The target is the DUF3791 domain-containing protein from Campylobacter.

Target sequence: MSVNIASFIIYIIHKIARLEKTSPAQVYIALDKSGCIDEYLVPFYDELHSMDASLVASDALLWLEKHGAKI

Starting antibody Fv, with the heavy and light chains each numbered sequentially: VH: EVQLVQSGAEVKKPGSSVKVSCKASGGSLRYYFISWVRQAPGQGLEWMGGILPIFGDANYAQKFQGRVTITADESTSTAYMELSSLRSEDTAVYYCARLGTPLFHEDESAGSWGQGTLVTVSS VL: NFMLTQPHSVSESPGKTVTISCTRSSGSFRSYYVYWYQQRPGSAPTTVIYRNNKRPSGVPDRFSGSIDSSSNSASLTISGLKTEDEADYYCQSADSSGRYVVFGGGTKLTVL

All structures and binding effects here are computed, so experiments might show something different.

The first trial combines heavy Phe55Tyr and Leu103Tyr. Phe55, in CDR-H2, rests against target Lys15, Leu19, Ser54 and Ala57, while Leu103, in CDR-H3, touches target Met51 and Asp59. The variant's predicted affinity is far lower than that of the starting design, which remains the parent, the best design so far. Tyr55 loses Lys15 and Ala57, Tyr103 loses Asp59, and heavy Tyr31 gives up a hydrogen bond to target Glu65. Either tyrosine may be too bulky for its site.

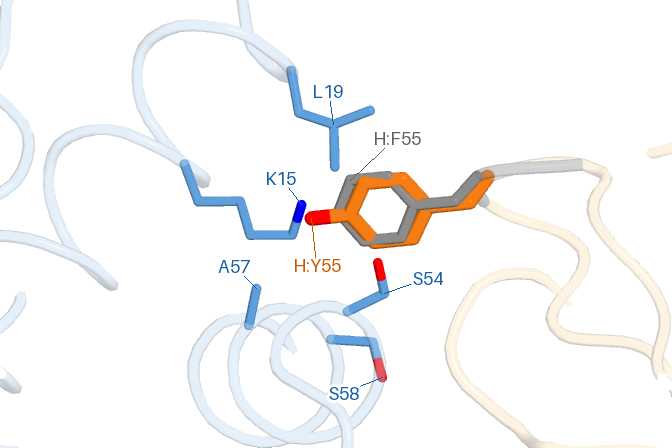
Heavy Phe55Tyr near target Lys15, Leu19, Ser54 and Ala57, with the old side chain gray, the new one orange and target residues blue. In every panel, a dashed line is a polar contact in that particular model; the text follows the consensus of the predictions, so the two can differ.

Trial 2 makes heavy Ile54Val and Leu103Arg. Ile54, in CDR-H2, leans on target Leu19, and Leu103 meets target Met51 and Asp59. The pair is a predicted gain for binding, and both substitutions enter the parent. Arg103 forms a salt bridge with Asp59, while Val54 only grazes target Leu19, Ser58 and Leu61. Charge pairing plausibly outweighs the loss of heavy Tyr31's hydrogen bonds to target Ser58 and Glu65, though neither substitution is tested alone.

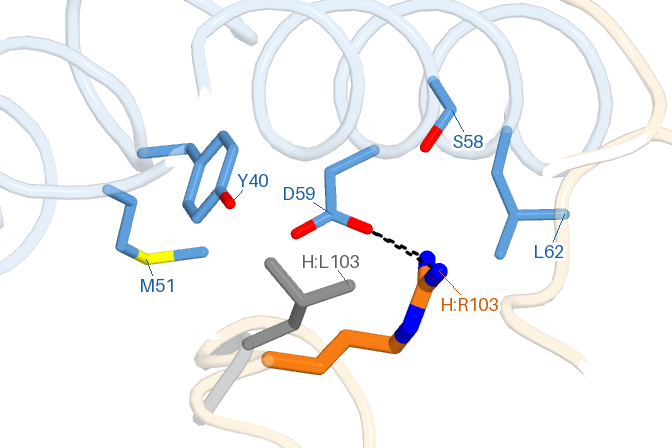
Heavy Leu103Arg with target Tyr40, Met51, Asp59 and Leu62.

Trial 3 changes CDR-H1 with heavy Tyr31Ile and Phe33Tyr. Tyr31 lies against target Leu61 and Leu62, and Phe33 against target Leu55. This set is predicted to underperform the parent and is dropped. Both new residues keep those partners, but heavy Arg103 loses its packing against target Asp59. Altered shapes over the leucines may shift the neighbouring loop.

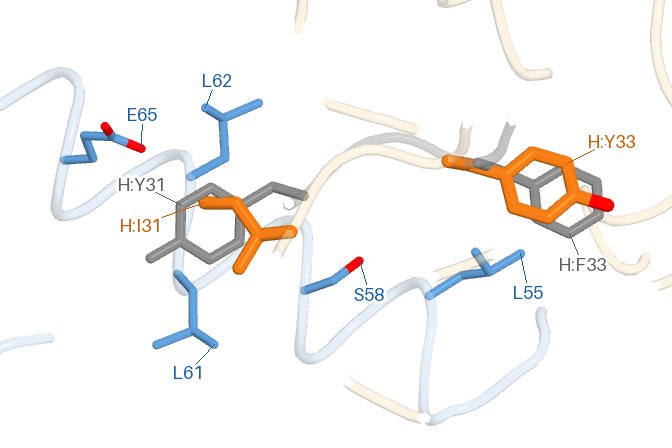
Heavy Tyr31Ile and Phe33Tyr beside target Leu55, Leu61 and Leu62.

Trial 4 is light Ser96Ala, at a CDR-L3 position that just brushes target Ser50 and Met51. In this binder, the substitution leaves predicted binding about the same, and the parent keeps serine. Alanine makes the same faint contacts, although heavy His105 stops packing against target Asp59. The serine hydroxyl probably contributes little.

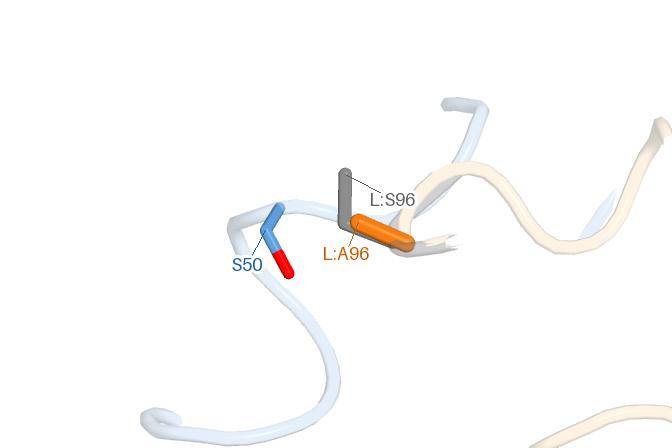
Light Ser96Ala beside target Ser50.

Trial 5 pairs heavy Leu52Phe with light Gly98Trp. Leu52, in CDR-H2, nestles against target Ser54, Leu55 and Ser58, while Gly98, in CDR-L3, scarcely reaches Leu55. Predicted affinity is far lower, so the parent stands. The variant cannot be placed reliably on the target, leaving no contacts to interpret. Two large rings near Leu55 might crowd the interface.

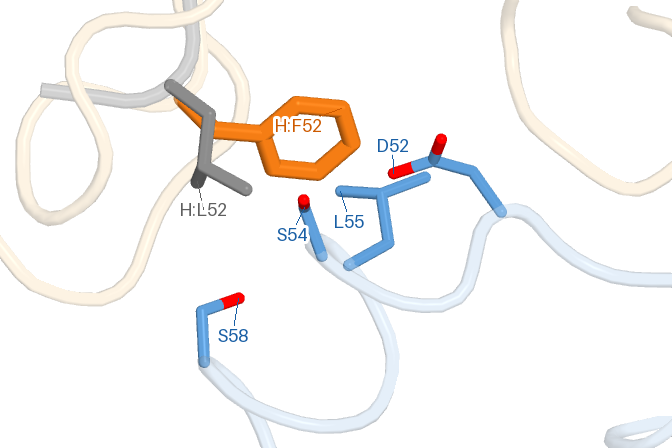
Heavy Leu52Phe, overlaid on the parent's pose, with target Asp52, Ser54, Leu55 and Ser58.

Trial 6 makes heavy Tyr31His alone, changing the ring that covers target Leu61 and Leu62. It is a large predicted loss for binding and is discarded. Histidine still touches both leucines, but packing disappears between heavy Phe33 and target Leu55, and between heavy His105 and target Asp59. A smaller, more polar ring likely suits this greasy patch poorly. The isoleucine variant in trial 3 hints that hydrophobicity alone may not suffice either.

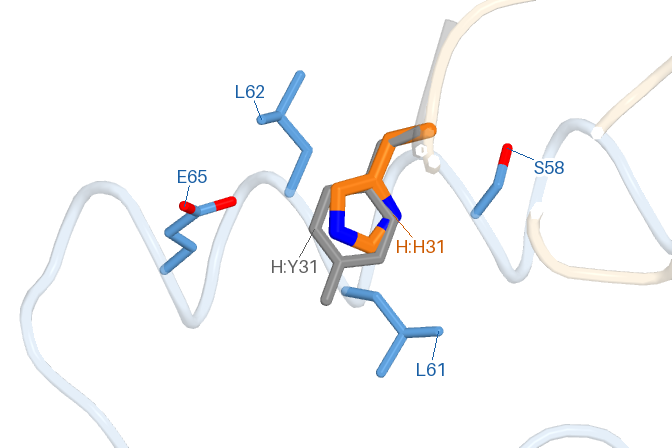
Heavy Tyr31His with target Ser58, Leu61, Leu62 and Glu65.

Trial 7 introduces heavy Val54Tyr and light Ser97Gln. Val54 skims target Leu19, Ser58 and Leu61, and Ser97, in CDR-L3, shares a backbone-to-backbone hydrogen bond with target Asp52. The set falls far behind the parent in predicted binding and is not kept. Tyr54 presses on Leu19 and Leu61 and hydrogen-bonds to target Glu20, while Gln97 retains the backbone bond and adds packing against Asp52. However, heavy Arg30 loses its salt bridge to Glu20, and heavy Leu52 comes away from Ser58. The new contacts may displace more valuable ones.

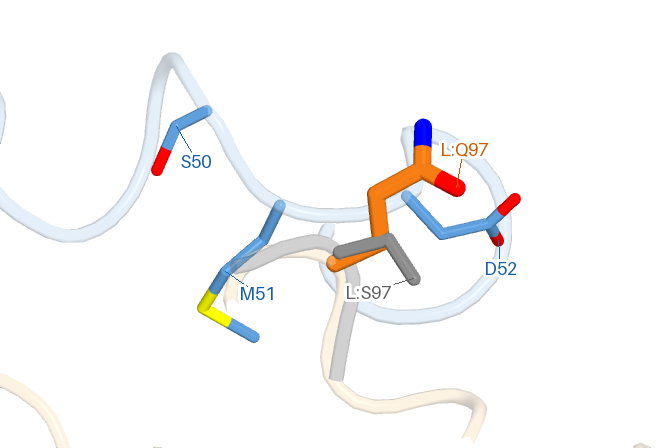
Light Ser97Gln beside target Ser50, Met51 and Asp52.

Trial 8 combines heavy Leu52Gln and light Gly98Tyr, replacing the leucine against target Ser54, Leu55 and Ser58 and the glycine at the edge of Leu55. In this binder, the pair sharply reduces predicted binding, leaving the parent unchanged. Gln52 keeps Leu55 and hydrogen-bonds to Ser58, and Tyr98 reaches target Met51. A hydrogen bond may not repay the cost of burying a polar amide where leucine fitted, though the tyrosine could also contribute.

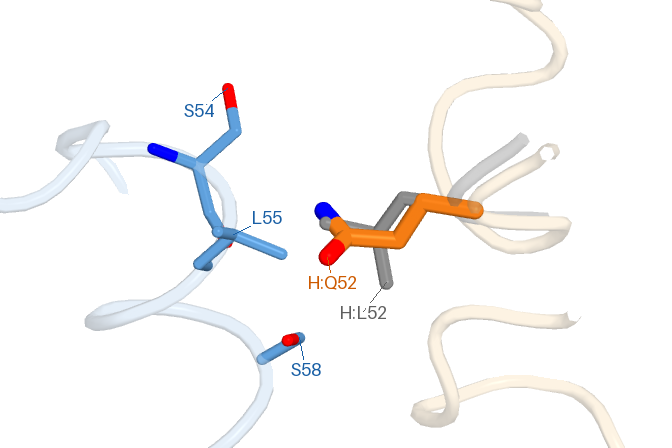
Heavy Leu52Gln with target Ser54, Leu55 and Ser58.

Trial 9 makes heavy Phe55His and light Gly98Asp. Phe55 covers target Lys15, Leu19, Ser54 and Ala57, and Gly98 lies just within reach of target Leu55. Computed affinity is far lower than the parent's, and neither is retained. His55 hydrogen-bonds to the Ser54 backbone but, like tyrosine earlier, loses Lys15 and Ala57. Asp98 settles against Leu55, and light Ser97 loses its bond to target Asp52. Poorer nonpolar coverage and repulsion between nearby acids are both plausible causes.

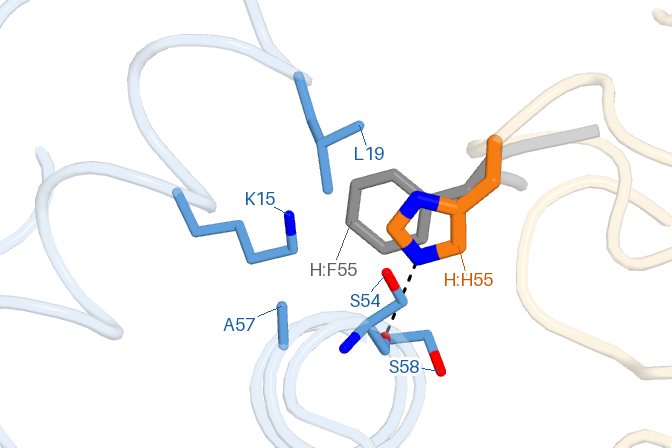
Heavy Phe55His among target Lys15, Leu19, Ser54 and Ala57.

Trial 10 applies light Ser97Asn and Gly98Lys to the serine bonded to target Asp52 and the glycine near target Leu55. The pair is a predicted loss for binding and is set aside. Asn97 only brushes target Ser50, Met51 and Asp52, Lys98 finds no lasting partner, and the backbone bond passes to light Ser96. That handover suggests the loop slips into a less favourable position.

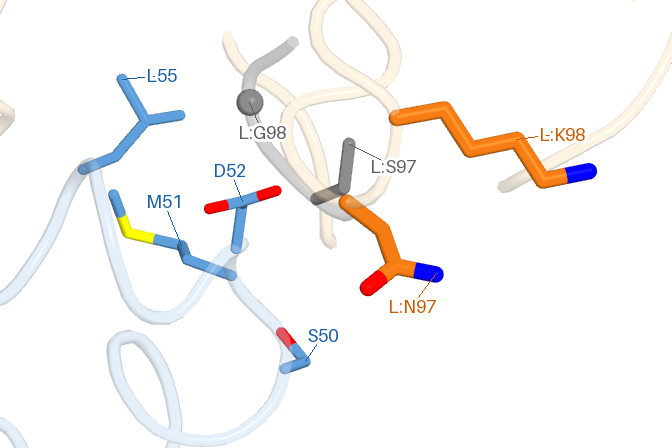
Light Ser97Asn and Gly98Lys with target Ser50, Met51, Asp52 and Leu55.

Trial 11 is light Arg99Lys, in CDR-L3. Arg99 lies along target Asp52 and Leu55 and forms a salt bridge with the aspartate. The variant is predicted to underperform the parent, so arginine stays. Lysine makes the same contacts, which therefore do not explain the result. Arginine's flat guanidinium group may offer the carboxylate better hydrogen-bond geometry.

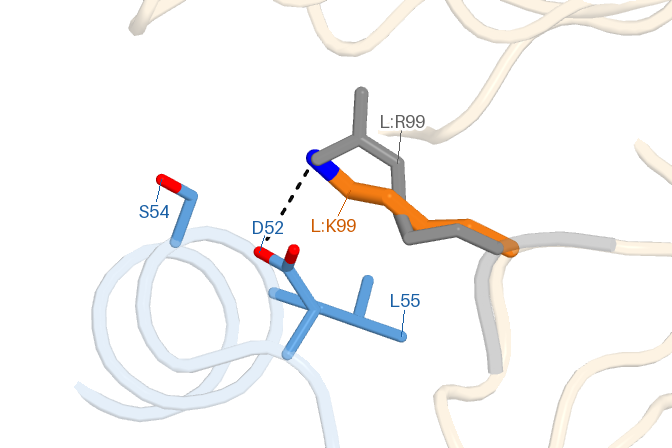
Light Arg99Lys beside target Asp52, Ser54 and Leu55.

Trial 12 joins heavy Leu52Gln with light Ser97Leu. Leu52 contacts target Ser54, Leu55 and Ser58, and Ser97 bonds to the backbone of target Asp52. In this binder, the combination greatly reduces predicted binding and is rejected. No dependable arrangement of the complex emerges. Both Gln52 variants fare badly, which casts suspicion on glutamine without isolating it.

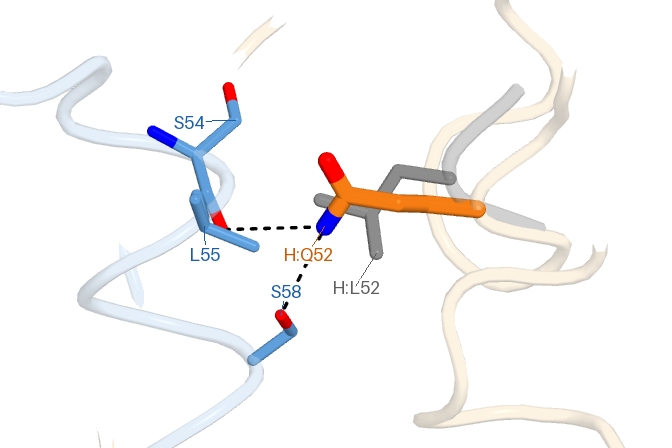
Heavy Leu52Gln near target Ser54, Leu55 and Ser58.

Trial 13 makes light Tyr32Asn and Ser96Lys. Tyr32, in CDR-L1, has no persistent target contact, and Ser96 grazes target Ser50 and Met51. Predicted affinity is higher, and this variant becomes the parent. Lys96 now rests against Ser50, while Asn32 still lacks a steady partner. The longer side chain may help by reaching the target and bringing positive charge toward an acidic surface, but an indirect effect of Asn32 is also possible.

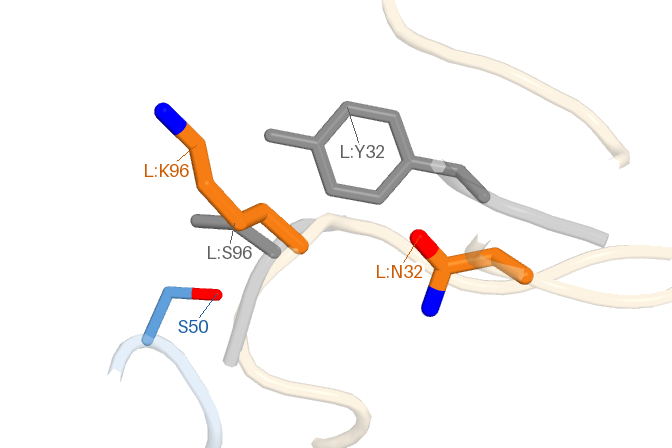
Light Ser96Lys and Tyr32Asn with target Ser50.

Trial 14 is light Gly98Arg, replacing the glycine that skims target Leu55. It is a predicted gain for binding and joins the parent. Arg98 lies against target Glu47 and Met51 and forms a salt bridge with Glu47. Light Tyr33 also gains packing and a hydrogen bond there, while heavy His105 leaves target Trp63. Arginine's reach and charge probably recruit this glutamate together. Charge alone may not suffice, since Lys98 found no partner, albeit with different neighbours.

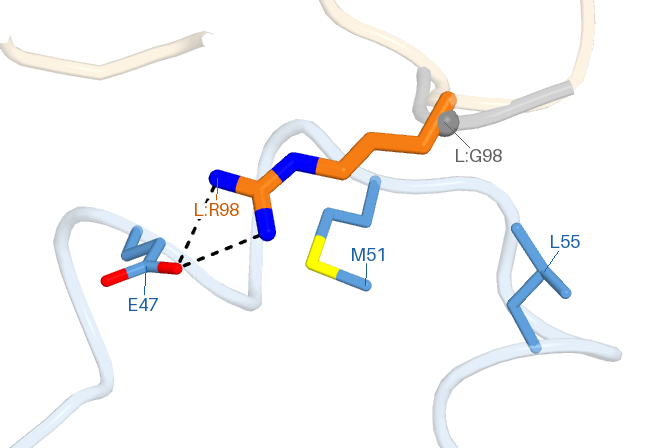
Light Gly98Arg with target Glu47, Met51 and Leu55.

Trial 15 combines heavy Tyr32Glu and Leu52Thr. This Tyr32, in CDR-H1, touches target Leu62, and Leu52 sits against target Ser54, Leu55 and Ser58. The set is predicted to underperform the parent by a wide margin and is dropped. Glu32 still meets Leu62, but Thr52 hardly reaches Leu55 and Ser58. Heavy Phe33 loses Leu55 and heavy Phe55 loses target Lys15, although heavy Phe104 gains target Phe44 and Glu47. A charge beside leucine and a shortened side chain at 52 could each weaken the nonpolar packing.

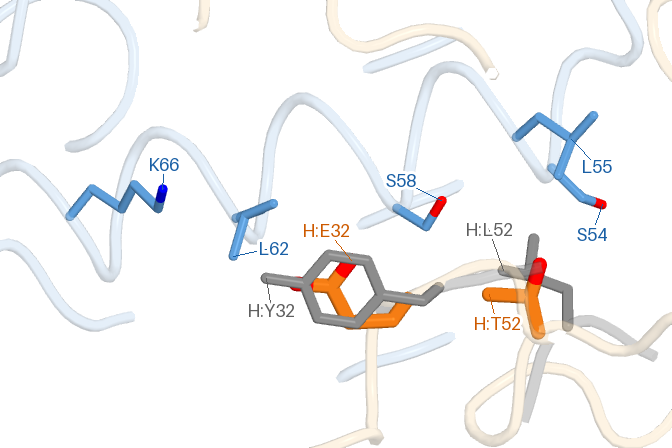
Heavy Leu52Thr and Tyr32Glu with target Ser54, Leu55, Ser58 and Leu62.

The best design overall comes from trial 14 and is predicted to bind far better than the start, with a confidently modelled interface. It carries heavy Ile54Val and Leu103Arg and light Tyr32Asn, Ser96Lys and Gly98Arg.

Final sequence: VH: EVQLVQSGAEVKKPGSSVKVSCKASGGSLRYYFISWVRQAPGQGLEWMGGILPVFGDANYAQKFQGRVTITADESTSTAYMELSSLRSEDTAVYYCARLGTPRFHEDESAGSWGQGTLVTVSS VL: NFMLTQPHSVSESPGKTVTISCTRSSGSFRSNYVYWYQQRPGSAPTTVIYRNNKRPSGVPDRFSGSIDSSSNSASLTISGLKTEDEADYYCQSADKSRRYVVFGGGTKLTVL

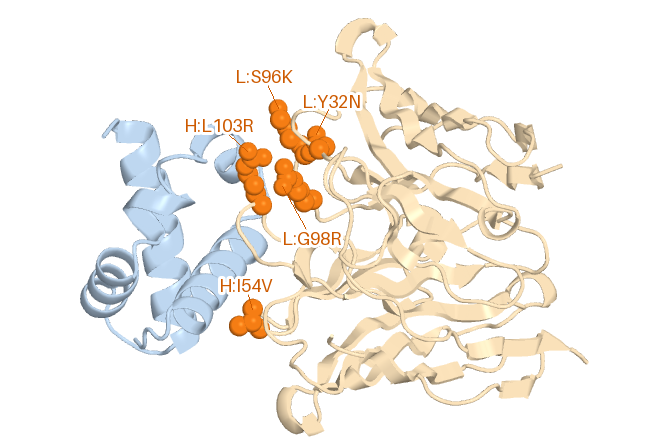
The final complex, with the target pale blue, the binder pale orange and side chains that differ from the start as orange spheres.

For this target, the predictions favour closely fitted nonpolar packing bordered by positive charges. On the heavy chain, that means tyrosines at 31 and 32 over the target's Leu61 and Leu62 patch, Phe33 and a medium-sized Leu52 against target Leu55, and Phe55 against target Lys15, Leu19 and Ala57, with a compact Val54 alongside. Arginines at heavy 30, light 98 and light 99 pair with target Glu20, Glu47 and Asp52 respectively, while light Ser97 holds the Asp52 backbone and light Lys96 reaches target Ser50. Heavy Arg103 belongs to the favoured design too, but there it rests on target Phe44, so its earlier salt bridge is not a fixed requirement.

The predictions disfavour bulkier or polar residues at heavy 52, more polar rings at heavy 31 and 55, lysine at light 99, and the replacements tried at light 97, though much of this evidence comes from paired substitutions. They also argue against adding contacts at the expense of existing packing, salt bridges or the backbone bond to target Asp52.